# Design review: a minibinder for a DUF465 protein

The starting design was a 72-residue minibinder whose two helices, joined by a loop, lay along a largely helical surface of a DUF465 domain-containing protein from Rhodobacterales. All structures and effects described here were predicted by computer, and none was measured.

Target sequence: MLVDDKKRKMDRTAVLQVELATMRQQHRDLDMAIDAIHETANPDMLTLQRLKRQKLAIKDEISRLEDEITPDIIA

Starting design: SLEEIEEIFRRLFRRITRRFSELEDIAADLDESQARVLYRFLNRSRRAFMRRFREVIERYLEEEEEEEEEES

Modelled complex:
């Protein structure tokens, strides 16, 4: 029982770390994609705004995940 | 315990793949050249996620196999 609780806590942390790494990579890749699309001959500015909104949502999720892994009391 | 951990992994998978789908929906509104740029980045990110996700699951399954051997 205690062993199961410890393993579940460790597995949750591992899952959160994978999610955080993925969200950070998505944020970086999306930022680069936005820049690359903006440099094309005829950039779709409305769609770029939609992508920027998604980038902000990902950033908010990153912040939430960072708080879950390292609570605010430390920061 | 095993059922709880599977749910955590399933929830992660669903959340991440939903995010990819939302970005792909936006890509569908771009012309082909701009969409190709976005898809290249998304596909790279998706492959990296799937690799990380698979590695965590495999490590967990190896630990479960060790526990079953101890019980039998």
């Amino acid at each position: 029982m205690l062993v199961d609780d410890k393993k579940r806590k460790m597995d949750r942390t591992a899952v959160l770390q994978v999610e955080l790494a993925t969200m950070r990579q998505q944020h970086r890749d999306l930022d680069m994609a936005i820049d690359a699309i903006h440099e094309t001959a005829n950039p779709d500015m409305l769609t770029l705004q939609r992508l920027k909104r998604q980038k902000l949502a990902i950033k908010d999720e990153i912040s939430r995940l960072e708080d879950e892994i390292t609570p605010d009391i430390i920061a | 315990s095993l059922e709880e951990i599977e749910e955590i992994f399933r929830r992660l998978f669903r959340r991440i793949t939903r995010r990819f789908s939302e970005l792909e929906d936006i890509a569908a509104d771009l012309d082909e050249s701009q969409a190709r740029v976005l898809y290249r980045f998304l596909n790279r990110s998706r492959r990296a996620f799937m690799r990380r996700f698979r590695e965590v699951i495999e490590r967990y399954l190896e630990e479960e196999e060790e526990e079953e051997e101890e019980e039998s």

The binder's first helix ran from target V15 past T22 to Q54 and R50. Its second helix returned from the target loop around N42, passing target A33, D29 and V18, so that both ends of the binder lay near target D11. Each step applied its mutations to the best design so far, and all mutated positions belong to the binder.

## The contact faces of the two helices

Step 1 changed I to S at position 16 and R to E at position 19, and the modelled interaction became much weaker. Binder I16 had rested against target T22, while R19 had hydrogen-bonded to target Q54 and lain against I58. The mutant could not be placed reliably, so the effects of lost hydrophobic surface and reversed charge could not be separated.

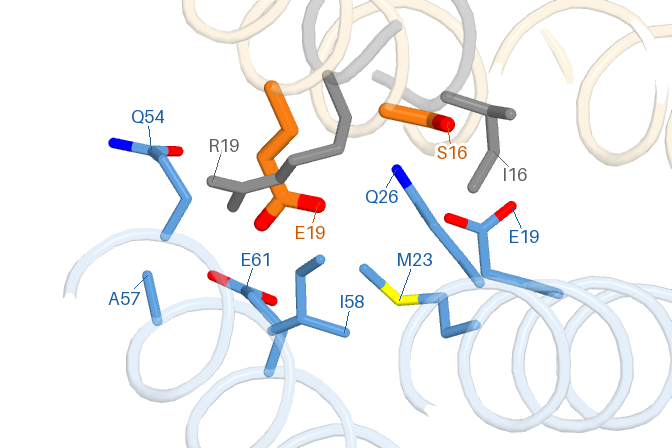
I to S at position 16 and R to E at position 19 near target Q26, Q54 and I58, with old side chains gray, new ones orange and target residues blue. Throughout, dashed lines are the polar contacts of just the one model drawn; the description keeps to bonds found in a majority of the models.

Step 2 combined F to L at position 9, Q to E at position 34 and L to Q at position 38, greatly weakening the modelled interaction. Binder F9 had covered target V15, binder L38 had met target L51, and binder Q34 had hydrogen-bonded to the target backbone at N42 and D44. Again no dependable arrangement emerged. Glutamate lacks glutamine's hydrogen-bond donor, and glutamine is a polar partner for leucine, so either could have contributed.

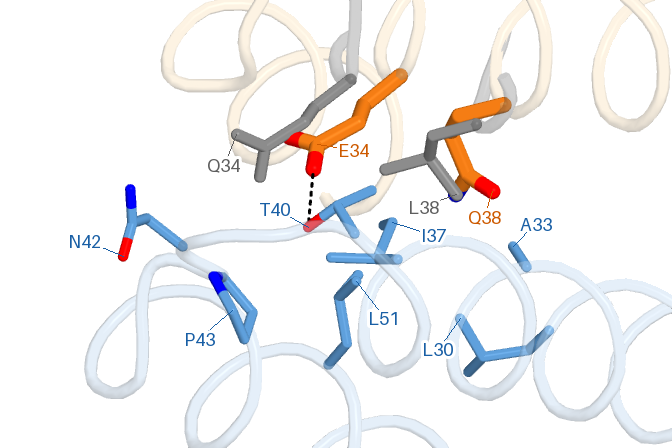
Q to E at position 34 and L to Q at position 38, with target I37, N42 and L51.

In step 3, I to A at position 8 and R to A at position 52 left the modelled interaction essentially unchanged. Binder A8 still reached target V15, whereas A52 gave up target A21 and only grazed V18. Neither long side chain seemed essential, but the starting design was kept.

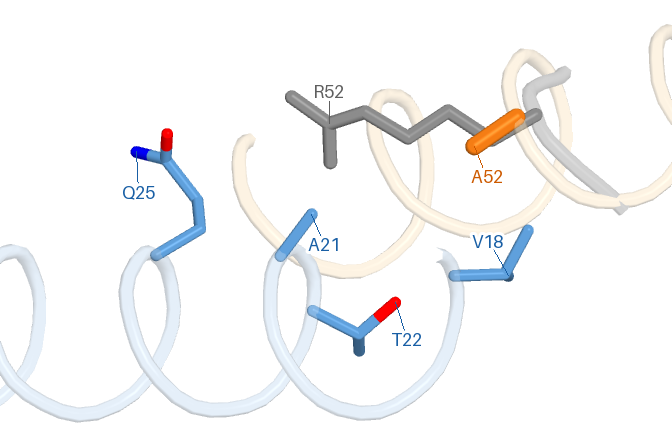
R to A at position 52, beside target V18, A21 and Q25.

The modelled interaction weakened in step 4, with D to Q at position 25 and F to L at position 49. Binder position 25 still only brushed target R50, and L49 kept the contact with target T22. However, binder R15, I16 and F20 lost their packing, suggesting that the first helix sat differently.

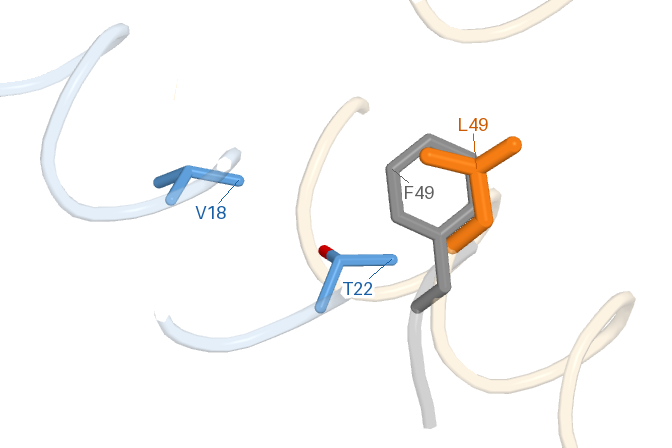
F to L at position 49, facing target V18 and T22.

Step 5 introduced I to K at position 16, Y to N at position 60 and E to W at position 63, and gave a far weaker modelled interaction. Binder K16 only skimmed target T22 and Q26, N60 hardly reached the target, and W63 found no lasting partner. Binder R15 and F20 again lost packing. Removing the negative charge near target D11 was evidently not enough to compensate.

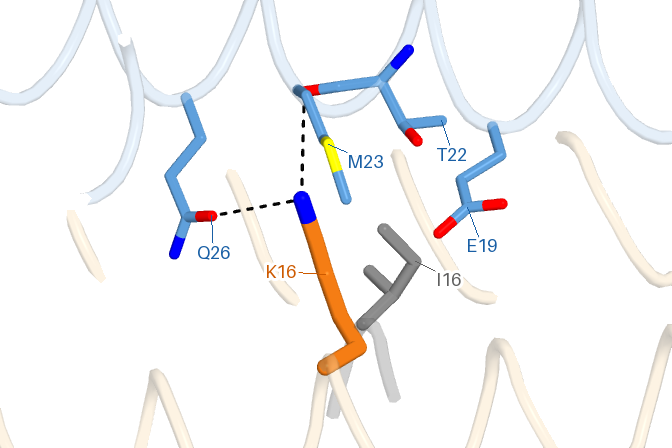
I to K at position 16, near target T22, M23 and Q26.

## Around target A33 and Q54, and the binder's turn

Step 6 changed E to V at position 22, F to Y at position 41 and Y to F at position 60. The modelled interaction got stronger, and this became the best design so far. Binder V22 settled against target Q54 and binder F60 against target D11, where both contacts had been marginal. Binder Y41 covered target D29, M32 and A33, as phenylalanine had. Closer packing may have helped, although no mutation was tested alone.

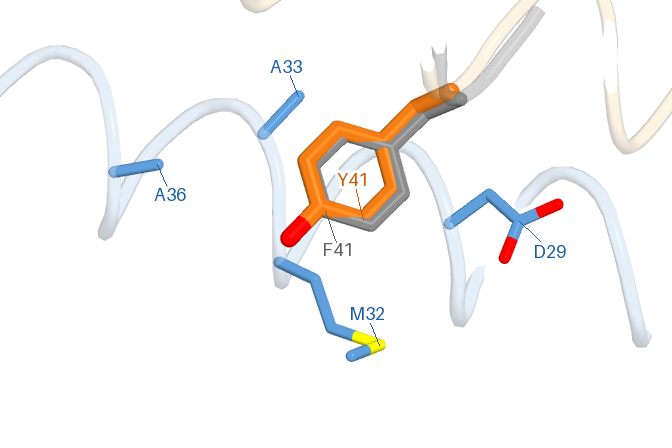
F to Y at position 41, alongside target D29, M32 and A33.

With R to I at position 19 and L to A at position 30, step 7 sharply weakened the modelled interaction. Binder I19 met target M23 and I58 as arginine had, but A30 nearly lost target T47. Farther away, binder L12 lost its packing with target V15 and V18. Retaining the neighbours of position 19 had not preserved the fit along the helix.

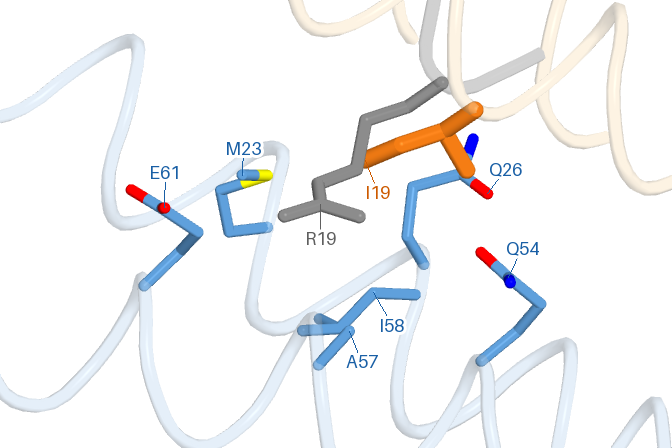
R to I at position 19, among target M23, Q54 and I58.

Step 8 tried L to V at position 30, Y to W at position 41 and F to H at position 60, and the modelled interaction was much weaker. Binder V30 and W41 retained their predecessors' partners, and H60 hydrogen-bonded to target D11. Binder Q34 lost target T40 while binder L38 gained target I37. These modest shifts did not explain so large a decline.

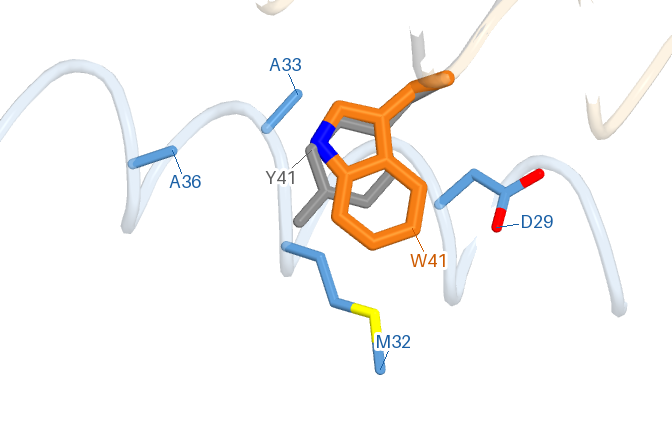
Y to W at position 41, with target D29, M32, A33 and A36.

A weaker modelled interaction followed I to V at position 16 and F to G at position 60 in step 9. The shorter binder V16 only grazed target T22, G60 no longer reached target D11, and binder L12 lost target V15. Reduced side-chain reach was a plausible cause, as was glycine's tendency to destabilize helices.

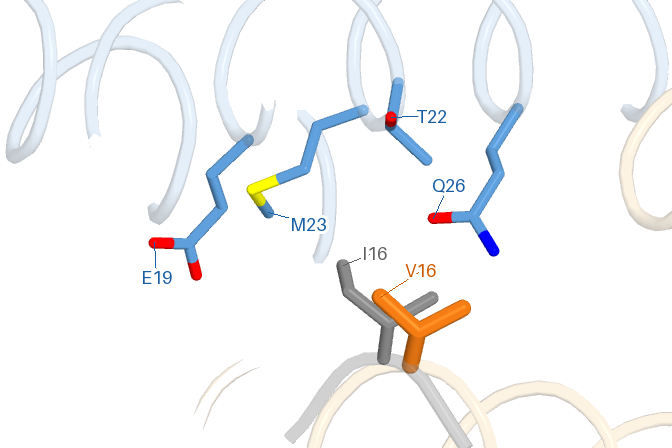
I to V at position 16, opposite target T22 and Q26.

Step 10 brought I to T at position 5, Q to V at position 34 and R to I at position 52, leaving the modelled interaction far weaker. Binder position 5 remained peripheral, and position 52 switched from target A21 to V18. Binder V34 kept target I37 but lost T40, P43 and the backbone hydrogen bonds to N42 and D44. Valine's side chain cannot form such bonds, which offered a likely, though unisolated, explanation.

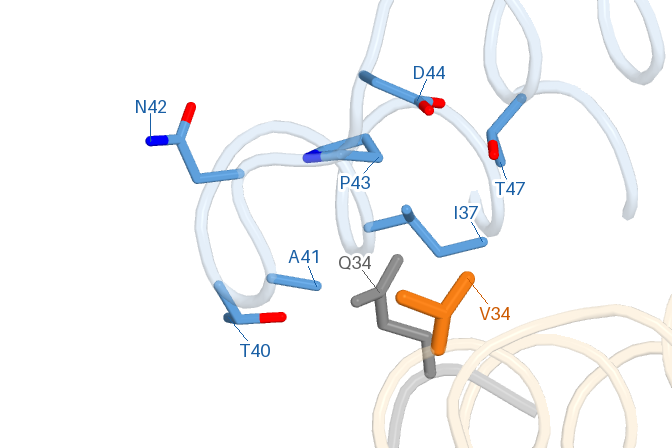
Q to V at position 34, by target I37 and the loop from T40 to D44.

## The patch around target V15 and V18

In step 11, I to A at position 8 and V to L at position 56 strengthened the modelled interaction, and both were carried forward. Binder L56 spanned target A14, V15 and V18, where valine had reached only V18, while binder A8 kept just a light touch on target V15. Fuller coverage of this hydrophobic patch was a reasonable explanation, although the alanine might also have contributed by making room.

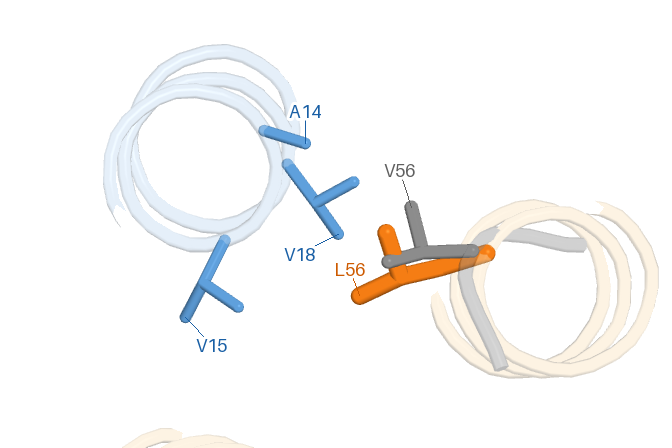
V to L at position 56, against target A14, V15 and V18.

Step 12 made R to K at position 19, Y to F at position 41 and L to V at position 56, and the modelled interaction weakened. Binder K19 met target M23 but lacked arginine's hydrogen bond to target Q54 and its contacts with Q26 and I58. Binder V56 reached only target V18, while F41 kept the same partners. The lysine's effect could not be separated from the two reversions.

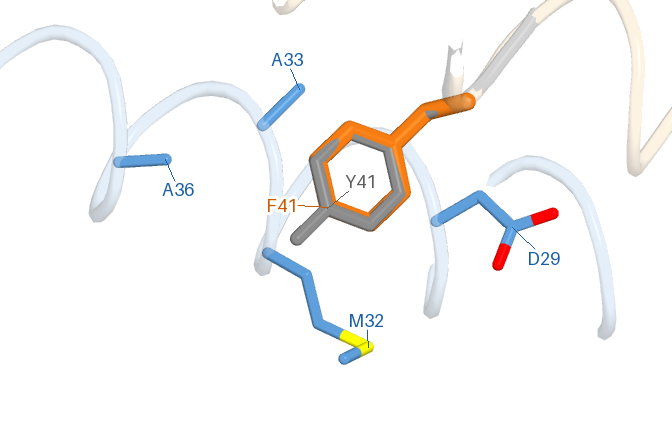
Y to F at position 41, next to target D29, M32 and A33.

The modelled interaction became much weaker in step 13, after E to Y at position 4, L to H at position 12 and D to W at position 25. Binder Y4 gained target D11, R12 and V15, and W25 stayed marginal. Binder H12 kept target E19 but lost V15 and V18, perhaps because a polar ring suited those valines poorly. Binder F9, I16 and R19 also lost contacts.

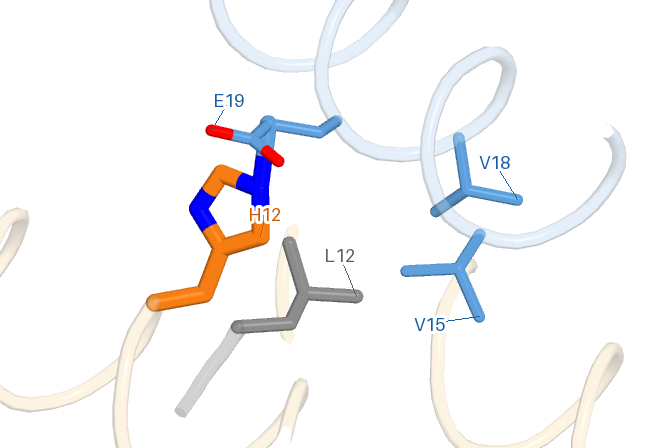
L to H at position 12, with target V15, V18 and E19.

## The target loop at M10 and the interface edges

Step 14 paired F to I at position 9 with M to L at position 50. The modelled interaction grew stronger, making this the best design so far. Binder I9 still lay against target V15, and position 50 had no consistent target contact before or after. Binder I5, L56 and R59 newly met target M10, although L56 lost target A14. The benefit may therefore have come indirectly, through a different fit against that loop.

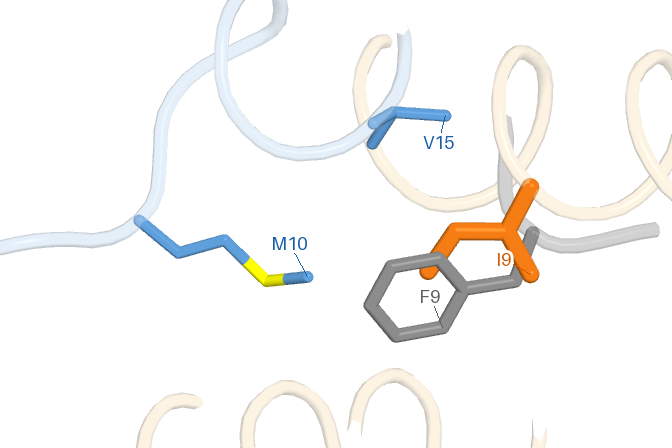
F to I at position 9, near target M10 and V15.

Step 15 changed A to V at position 8, V to L at position 37 and R to V at position 44, which weakened the modelled interaction. Binder V8 and L37 gained no partners despite their added bulk, and V44 could not replace arginine's salt bridge to target D29. The new contacts with target M10 also vanished, and gains at target D11, A14 and V15 apparently did not offset the losses.

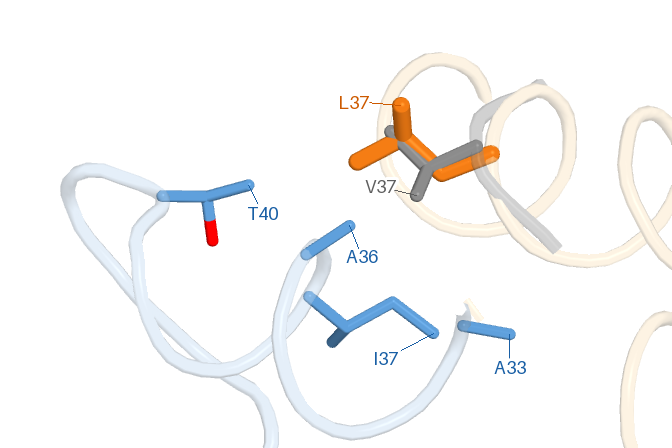
V to L at position 37, beside target A36 and I37.

In step 16, A to D at position 8, L to E at position 23 and E to Q at position 63 produced a weaker modelled interaction. Binder D8 formed a salt bridge with target R12, but binder E23 lost leucine's contacts with target L30 and Q54. Binder Q63 stayed against target K9 and M10 without the backbone hydrogen bond. The lost packing and hydrogen bond may have outweighed the new charge pair.

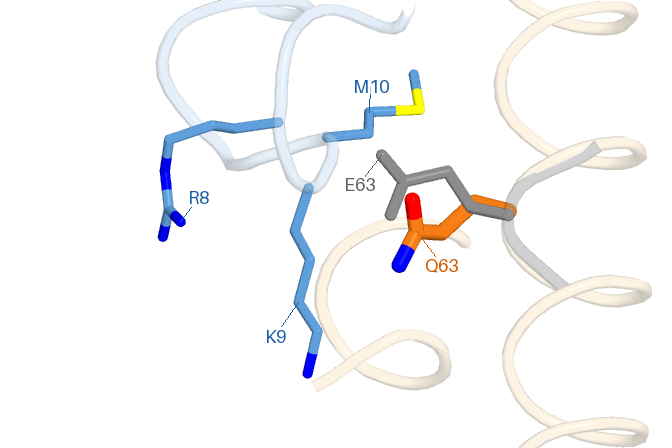
E to Q at position 63, by target R8, K9 and M10.

## The whole interface

The design from step 14 was the best overall, with a much stronger modelled interaction than the start. It carried A8, I9, V22, Y41, L50, L56 and F60 from steps 6, 11 and 14.

Final design: SLEEIEEAIRRLFRRITRRFSVLEDIAADLDESQARVLYRYLNRSRRAFLRRFRELIERFLEEEEEEEEEES

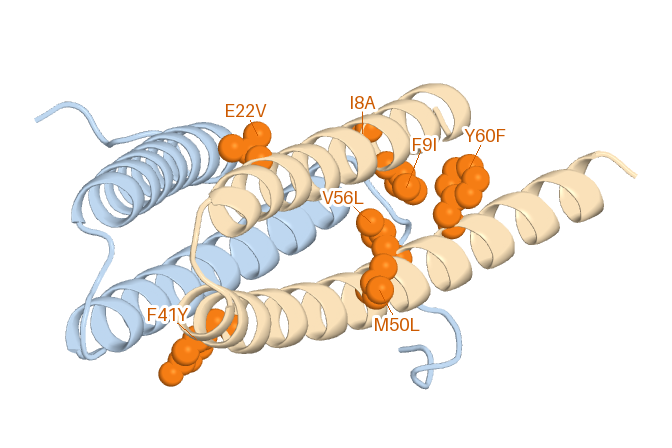
The final complex, with the target pale blue, the binder pale orange and side chains that differ from the start as orange spheres.

Because mutations came in groups, preferences at single positions remained inferences. The predictions favored aliphatic binder side chains around target V15 and V18, namely I9, L12 and L56, with alanine sufficient at position 8. They favored binder I16 and F49 at target T22, binder V22 and L23 near target Q54, and binder Y41 over target M32 and A33. At the turn, they favored keeping binder L30 and L38 against target T47 and L51, respectively.

The favored polar residues had specific partners: binder Q34 and E63 bonded to the backbone of target loops, binder R44 paired with target D29, and binder R19 reached target I58. The predictions argued against shrinking binder positions 16 or 30, replacing binder R19 or Q34, and putting polar or charged side chains at binder positions 12, 16, 23 or 38.